A nanobody against the antirestriction protein ArdR

Our target was ArdR, an antirestriction protein from Burkholderiales.

The target sequence, possibly one domain of the protein: MSLIDEARRWRQQWGYVGRGGVIVVFEGKAQGWVNELRNPERWQPGCVAFDEQGRSWTTIAGNERDGALMWLPNDPIKGE

The starting nanobody: QVQLVESGGGLVQTGGSLRLSCAASGRSISNYYMGWFRQAPGKEREFVSSINSNGGRTFYANSVKGRFTISRDNAKNTVYLQMNSLKAEDTAVYYCAAFLDRGDVSVSARYYDYWGQGTQVTVSS

Folding the sequences together gives this model.
Amino acid sequence: MSLIDEARRWRQQWGYVGRGGVIVVFEGKAQGWVNELRNPERWQPGCVAFDEQGRSWTTIAGNERDGALMWLPNDPIKGE
Amino acid sequence: QVQLVESGGGLVQTGGSLRLSCAASGRSISNYYMGWFRQAPGKEREFVSSINSNGGRTFYANSVKGRFTISRDNAKNTVYLQMNSLKAEDTAVYYCAAFLDRGDVSVSARYYDYWGQGTQVTVSS
Repeated sequence: MSLIDEARRWRQQWGYVGRGGVIVVFEGKAQGWVNELRNPERWQPGCVAFDEQGRSWTTIAGNERDGALMWLPNDPIKGE
Repeated sequence: QVQLVESGGGLVQTGGSLRLSCAASGRSISNYYMGWFRQAPGKEREFVSSINSNGGRTFYANSVKGRFTISRDNAKNTVYLQMNSLKAEDTAVYYCAAFLDRGDVSVSARYYDYWGQGTQVTVSS
């Protein structure tokens, strides 16, 4: 199951379809829902957040002990 | 500041039941998202269950779903975990935790700002 499919499944399971926000996924498992991106330090590096439009961001920098330093937008790689 | 104190742990036989309590002080928990985590020796702390500030939403780890029930009584500033059908793998120190409820949901321990000292639950055959 792709990470975005896991996020969509979790939204359906817990009633977050149409509620906006993002689903945060870590190591293939949904970790929660937040209404907007903030507080990267509450997540360890390597979490991926998905909104309902399929945009995503990754927590980067920092470390596992102290949490991440930022949410980096994941831009699609375009050859076309 | 919120201070959390767990109680109700102990030794129980497989198949038995325990009810854990988490008494809060310093501030009302009526605006707080509350959770239960557990940690067995040599393992990472893991999510057990959580409940939003008004009790309208509850979440459970798959390993405890159908056996454990989280509830809260905001007038008593207390959160509960009813644990039924206990198994040996439920043996752990159980921690109560909290963060300010702004609508967010998280099973990640890092998301919680306040933690109790824990209560030991031991399940034996």

The site on ArdR took in helical residues Trp10, Trp14, Glu41 and Arg42, a strand from Ala30 to Val34, and loop residues including Tyr16, Asn35, Trp43, Gln44 and Glu64 to Gly67. The nanobody met it through CDR2 and CDR3. Numbering is sequential along each chain, and every substitution was in the binder. All structures and binding outcomes here were computer predictions, not measurements.

We began with asparagine in place of Asp104, a CDR3 residue that lay against the target's Val34, hydrogen-bonded to the Asn35 backbone and formed a salt bridge with Arg38. This binder was predicted to be a stronger hit than the starting design and became the current lead. Asparagine kept the target's Val34 and Asn35 without the salt bridge, while the binder's Ser108 gained contact with the target's Trp43. The charge was apparently dispensable.

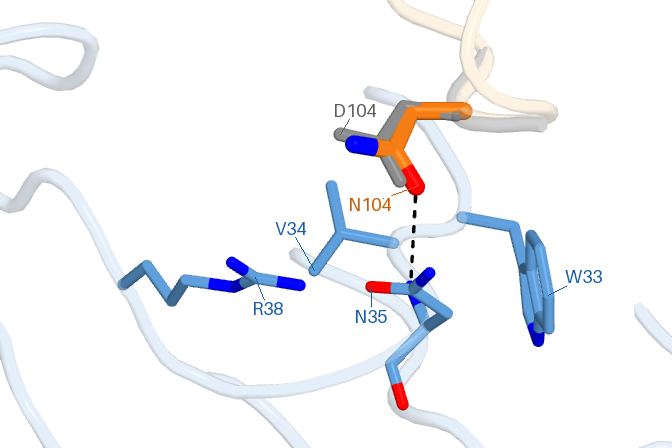
Asparagine (orange) in place of Asp104 (gray), with the target's Trp33, Val34, Asn35 and Arg38 in blue. In every panel, a dashed line is a polar contact in that particular model; the description keeps to bonds found in a majority of the models.

Next came glutamate in place of Arg102 and methionine in place of Val107, both in CDR3. The arginine grazed the target's Asn35; the valine touched Gln31 and shared a backbone hydrogen bond with it. Following these substitutions, the binder was predicted to bind more strongly, and both were kept. Glu102 found no steady partner, while Met107 retained the target's Gln31 and reached Trp10. A flexible sulfur-containing chain suits an aromatic ring, although either substitution could have helped.

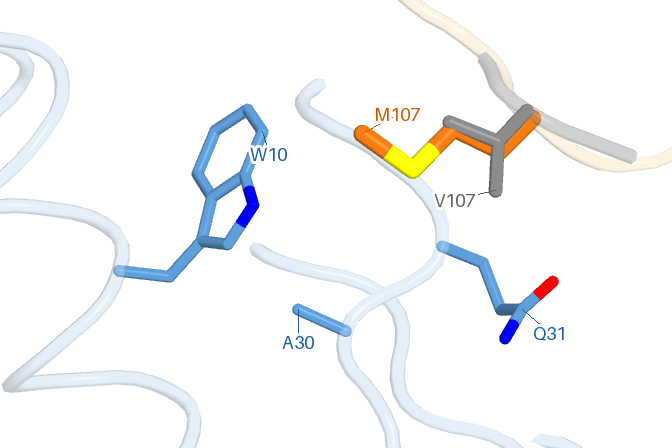
Methionine in place of Val107, with the target's Trp10, Ala30 and Gln31.

The third trial put tyrosine in place of Arg110 and glutamine in place of Tyr112, again in CDR3. Arg110 rested on the target's Arg42, Trp43, Asp66 and Gly67 and hydrogen-bonded to the backbone of Arg65 and Asp66; Tyr112 only brushed Arg42. In predicted binding, the pair made the binder far inferior to the current lead. No reliable complex emerged, so contacts could not explain why.

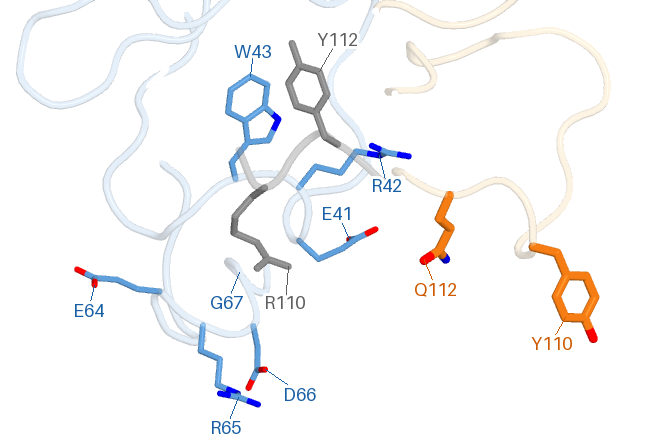
Tyrosine in place of Arg110 and glutamine in place of Tyr112, with the target's Arg42, Trp43 and Glu64 to Gly67.

Alanine in place of that same Arg110 came with serine in place of Arg57, a CDR2 residue that lay on the target's Tyr16 and hydrogen-bonded to it and to the Trp14 backbone. With these introduced, computed affinity fell sharply. Ser57 made no lasting contact, and Ala110 scarcely reached the target's Arg42. Probably one or both were too short.

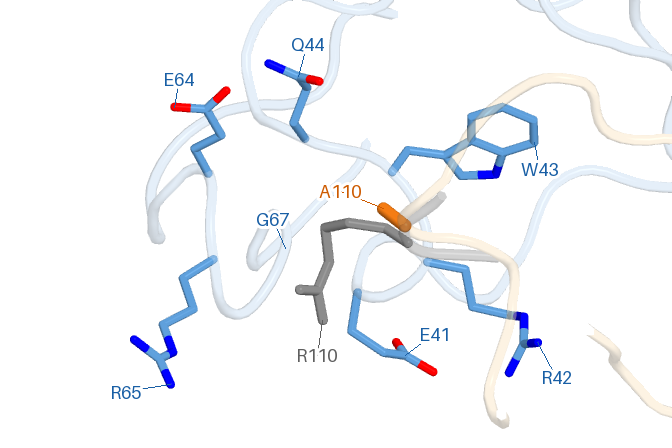
Alanine in place of Arg110, with the target's Glu41 to Gln44, Glu64, Arg65 and Gly67.

Then we had leucine in place of Arg110, with histidine in place of Phe59, which sat in CDR2 against the target's Trp10 and Trp14. When these went into the binder, predicted affinity rose, giving a new current lead. His59 retained both tryptophans. Leu110 gave up the backbone hydrogen bonds and settled on the target's Arg42, Trp43 and Gln44. Nonpolar contact may have compensated, though the pairing left the credit uncertain.

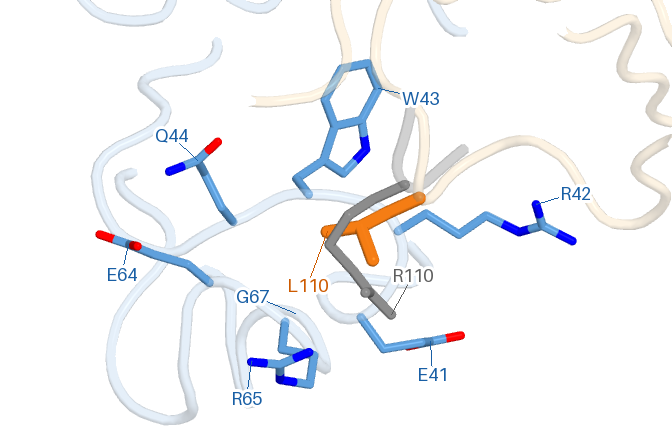
Leucine in place of Arg110, with the target's Glu41 to Gln44, Glu64, Arg65 and Gly67.

Valine in place of Asp113 altered a CDR3 residue that formed a salt bridge with the target's Arg42. This binder was expected to bind about as avidly as the current lead, which stayed unchanged. Valine hardly touched Arg42, so the bridge seemingly added little, perhaps because water competes well for such charges.

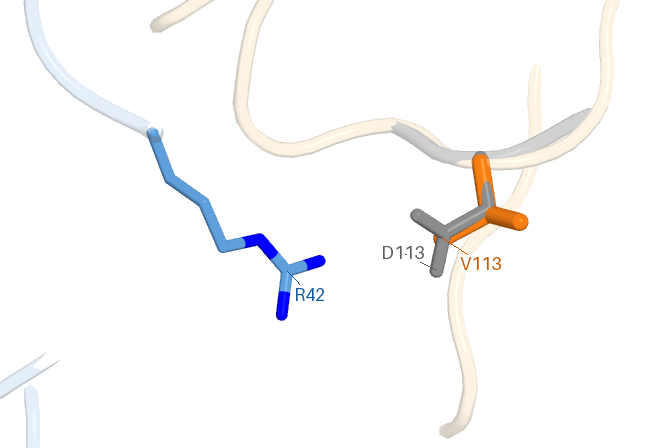
Valine in place of Asp113, with the target's Arg42.

The seventh trial combined tyrosine in place of His59, beside the target's Trp10 and Trp14, with leucine in place of Gly103, a CDR3 residue skimming the target's Trp33. The binder was a weaker predicted hit than the current lead. Tyr59 kept both tryptophans and Leu103 met the target's Asn35, so the contacts offered no clear explanation. Losing glycine's flexibility was one possibility.

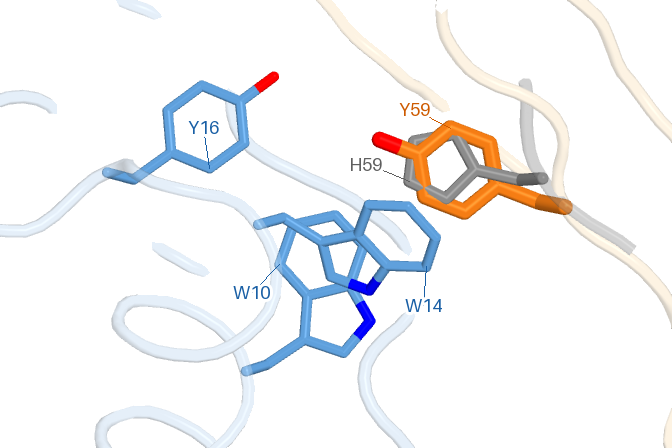
Tyrosine in place of His59, with the target's Trp10, Trp14 and Tyr16.

Phenylalanine in place of Leu110 enlarged the side chain facing the target's Arg42, Trp43 and Gln44. Following this substitution, the modelled binder bound more weakly. The ring added the target's Arg65 and Gly67, and the binder's Asn104 gained a hydrogen bond to the target's Arg38. However, the binder's Ser108 lost the target's Trp43, and its Tyr111 lost the target's Val34. The rigid ring presumably unsettled its neighbours.

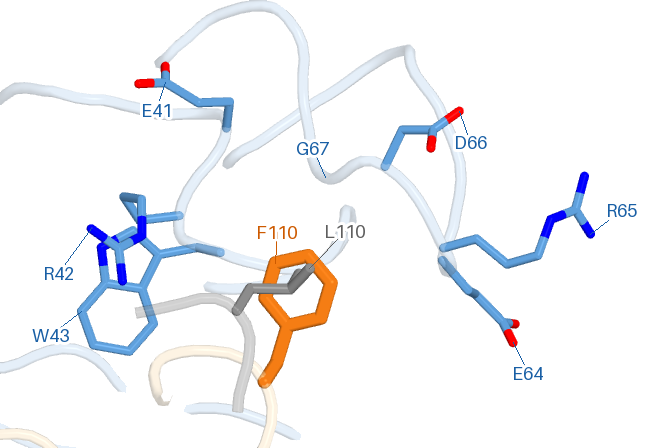
Phenylalanine in place of Leu110, with the target's Glu41 to Trp43 and Glu64 to Gly67.

Leucine in place of Asn104, at the target's Val34 and Asn35, accompanied phenylalanine in place of Tyr111. That CDR3 tyrosine touched the target's Val34, Arg42 and Trp43, and its backbone hydrogen-bonded to Arg42. For binding, the computed result was far inferior to the current lead. Leu104 could not make the hydrogen bond to the target's Asn35, and Phe111 no longer met Val34. Either loss could have outweighed a new backbone hydrogen bond from the binder's Leu110 to the target's Arg42.

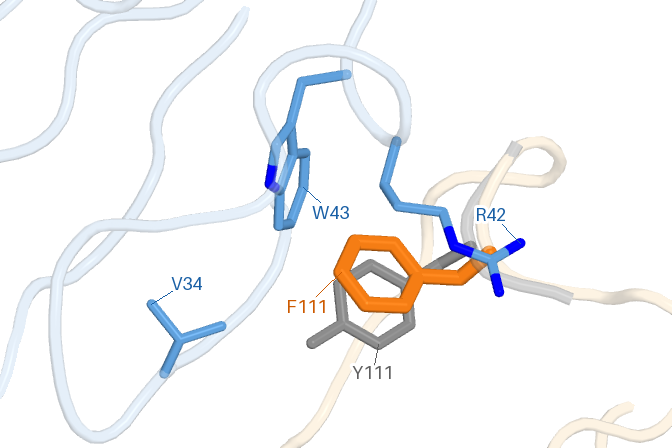
Phenylalanine in place of Tyr111, with the target's Val34, Arg42 and Trp43.

Isoleucine in place of Met107 changed the residue spanning the target's Trp10 and Gln31. With it introduced, predicted affinity fell steeply. Isoleucine kept Gln31, backbone hydrogen bond included, but missed Trp10, just as valine had. A short chain branching close to the backbone apparently could not reach the ring.

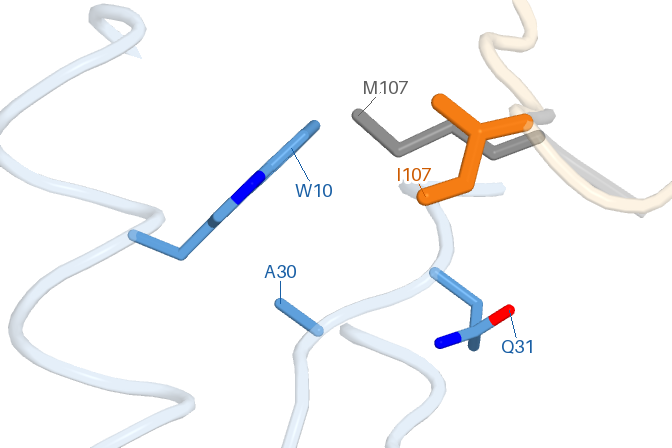
Isoleucine in place of Met107, with the target's Trp10, Ala30 and Gln31.

Leucine in place of that Met107 was paired with arginine in place of Leu110, on the target's Arg42 to Gln44. When both went in, modelled affinity dropped. Leu107 held the target's Trp10 and Gln31, and Arg110 traded Gln44 for hydrogen bonds to the Glu64 and Arg65 backbone. The binder's Tyr60 gained the target's Trp14, but its Tyr111 lost the target's Val34, a possible cost that could not be pinned on either substitution.

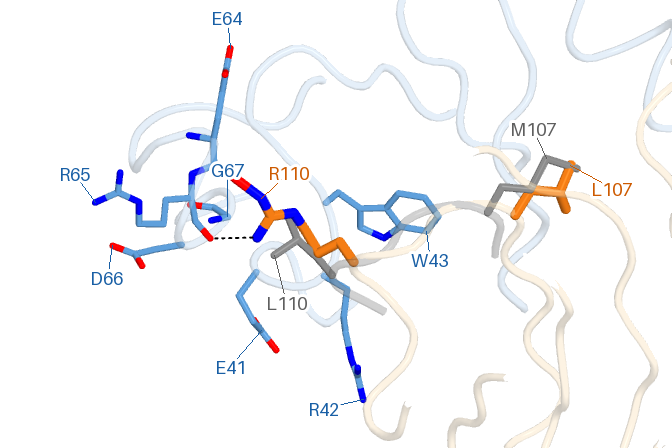
Arginine in place of Leu110 and leucine in place of Met107, with the target's Glu41 to Trp43 and Glu64 to Gly67.

The twelfth trial put phenylalanine in place of Tyr111, at the target's Val34, Arg42 and Trp43, and isoleucine in place of Ser108, a CDR3 residue touching the target's Trp43 and hydrogen-bonding to the Arg42 backbone. This binder was expected to bind far less avidly than the current lead. Ile108 met the target's Gln31 instead, and Phe111 again missed Val34. Despite new contacts elsewhere, the binder's Arg57, His59 and Asn104 lost their holds on the target's Trp14 backbone, Trp10 and Asn35 backbone, respectively, suggesting widespread disruption.

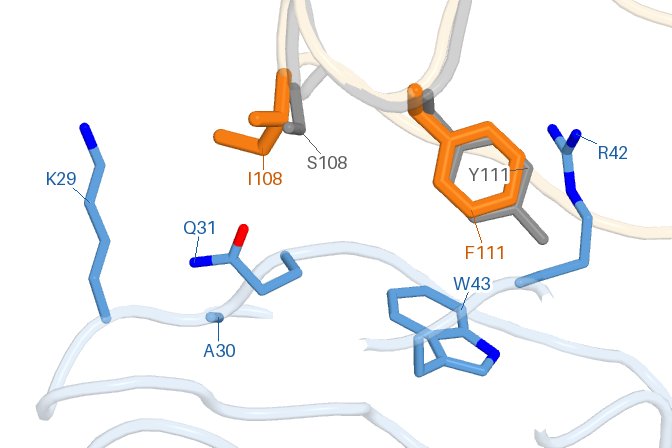
Phenylalanine in place of Tyr111 and isoleucine in place of Ser108, with the target's Lys29 to Gln31, Arg42 and Trp43.

Valine in place of Tyr111, alone, removed the ring from the target's Val34, Arg42 and Trp43. The binder was a much weaker predicted hit than the current lead. Valine touched only the target's Gln31 and Trp43, the nanobody shifted, and those same holds by its Arg57, His59 and Asn104 disappeared. The tyrosine therefore seemed to anchor the whole arrangement.

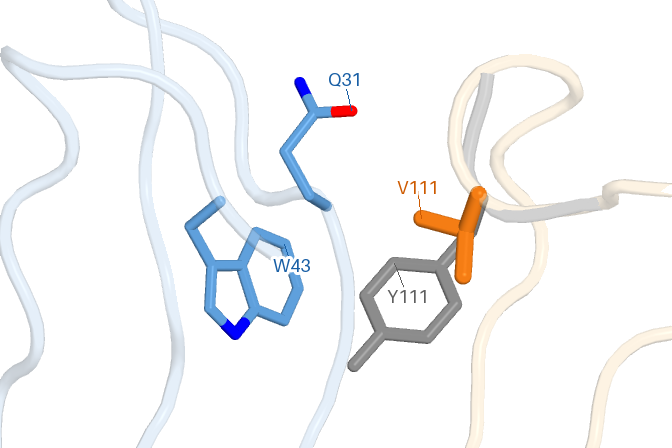
Valine in place of Tyr111, with the target's Gln31 and Trp43.

Isoleucine in place of the same Tyr111 came with glycine in place of Ser106, a CDR3 residue against the target's Trp43. Following these substitutions, the binder was predicted to bind far more weakly. The model could not place it with confidence, so a missing anchor or a floppier loop remained conjecture.

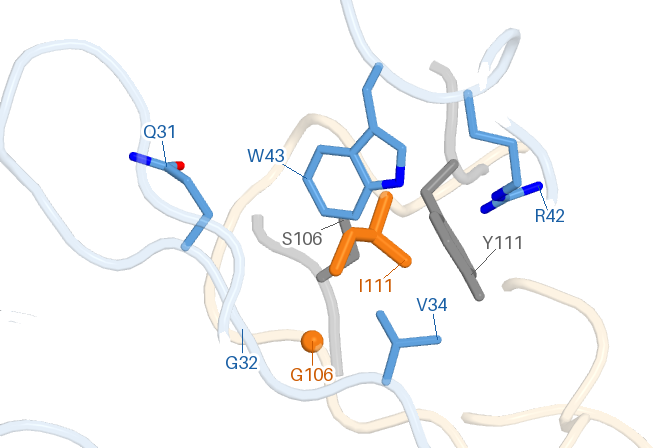
Isoleucine in place of Tyr111 and glycine in place of Ser106, with the target's Gln31, Gly32, Val34, Arg42 and Trp43.

Valine in place of Tyr111 returned alongside glutamine in place of Gly103, which lightly touched the target's Trp33. In predicted binding, this variant was far inferior to the current lead. Gln103 formed a backbone hydrogen bond with the target's Asn35, but the binder's Asn104 lost its own bond there, and Val111 met only the target's Trp43. The gains apparently could not replace the tyrosine.

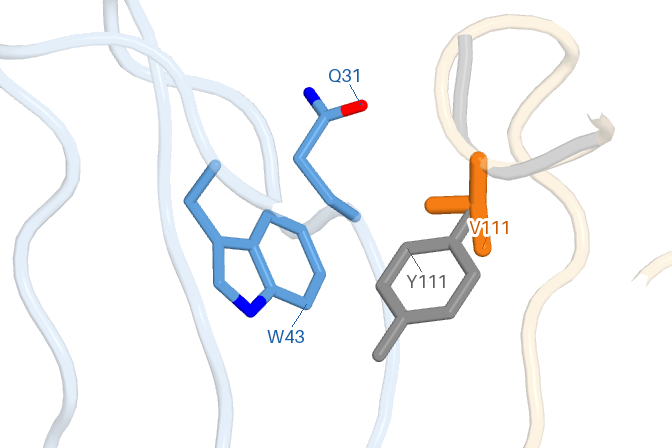
Valine in place of Tyr111, with the target's Gln31 and Trp43.

Then came histidine in place of Asn104, at the target's Val34 and Asn35, and glutamate in place of Tyr112, at the fringe of the target's Arg42. With these introduced, computed affinity plunged. There was no trustworthy structure to interpret. Both trials that replaced Tyr112 ended this way, hinting that it supported the loop, though it was never changed alone.

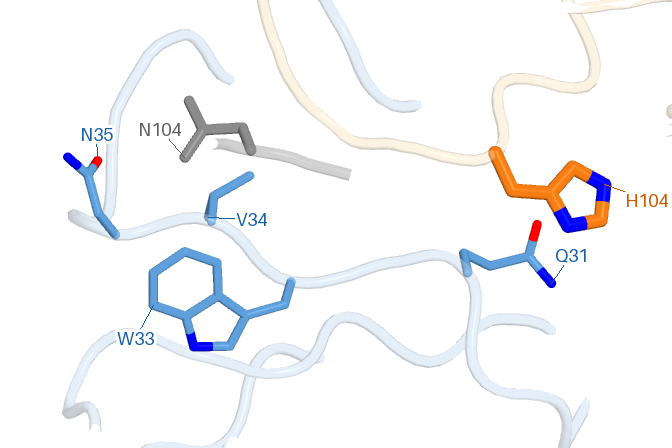
Histidine in place of Asn104, with the target's Gln31, Trp33, Val34 and Asn35.

Alanine in place of Ser108 removed a hydroxyl from the residue touching the target's Trp43 and hydrogen-bonding to the Arg42 backbone. When it went in, predicted affinity rose, and this became the current lead. Alanine kept Trp43 without the hydrogen bond. A methyl group plausibly suited the ring while being cheaper to strip of water, and small enough to stay where isoleucine had not.

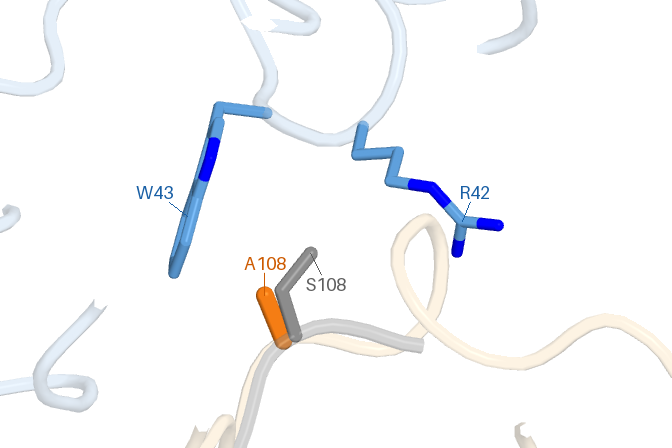
Alanine in place of Ser108, with the target's Arg42 and Trp43.

Serine in place of Val105 changed a CDR3 residue whose backbone hydrogen-bonded to that of the target's Trp33. This binder was expected to bind less avidly than the current lead. Serine kept that bond and added one to the target's Tyr16. However, the binder's Leu110 lost the target's Gln44, and its Arg57 moved off the target's Trp14 side chain toward Tyr16 and the like-charged Arg19. That rearrangement may have been the cost.

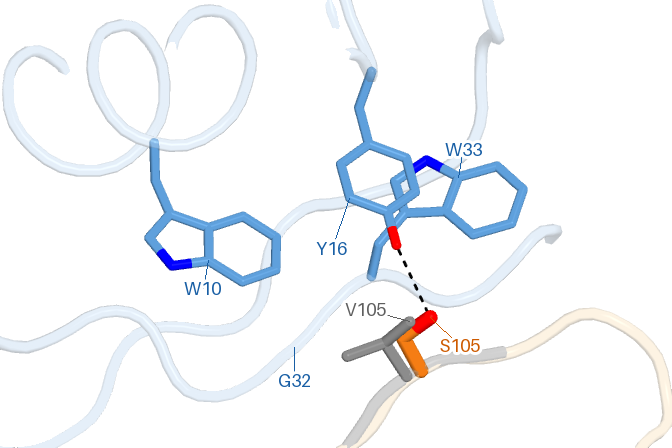
Serine in place of Val105, with the target's Trp10, Tyr16, Gly32 and Trp33.

The best design thus carried His59, Glu102, Asn104, Met107, Ala108 and Leu110. It was predicted to bind far better than the starting nanobody, with a confidently modelled interface.

Its sequence: QVQLVESGGGLVQTGGSLRLSCAASGRSISNYYMGWFRQAPGKEREFVSSINSNGGRTHYANSVKGRFTISRDNAKNTVYLQMNSLKAEDTAVYYCAAFLDEGNVSMAALYYDYWGQGTQVTVSS

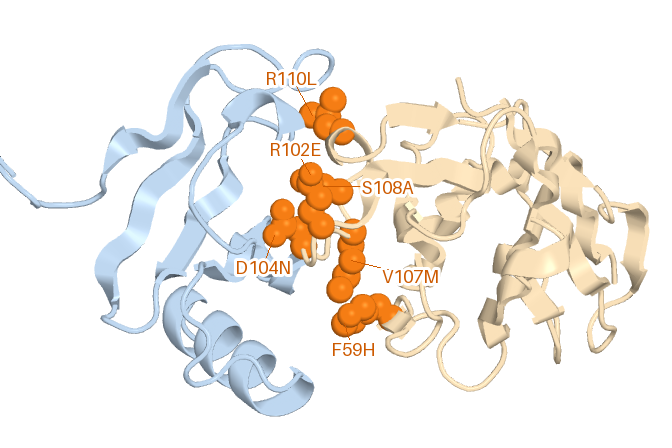
The final complex, with the target pale blue, the binder pale orange and side chains differing from the start as orange spheres.

So what did this target want? The predictions favored a CDR3 joined by backbone hydrogen bonds to the target's strand at Gln31 and Trp33, with tyrosine at binder position 111 spanning the target's Val34, Arg42 and Trp43. Around it they favored methionine at 107 to reach the target's Trp10, a small nonpolar alanine at 108 and leucine at 110 against its Trp43, valine over serine at 105, and asparagine at 104 to hydrogen-bond with its Asn35 backbone. In CDR2, on less direct evidence, they favored a long arginine at 57 and histidine at 59 against the target's Trp10, Trp14 and Tyr16 patch.

The predictions argued against replacing the binder's Tyr111, isoleucine at 107 and aromatic rings at 110, and, from paired substitutions only, against bulk at 103, 104 or 108 and changing Tyr112. Salt bridges to the target's Arg38 and Arg42 appeared expendable, and extra contacts did not pay when they displaced existing ones.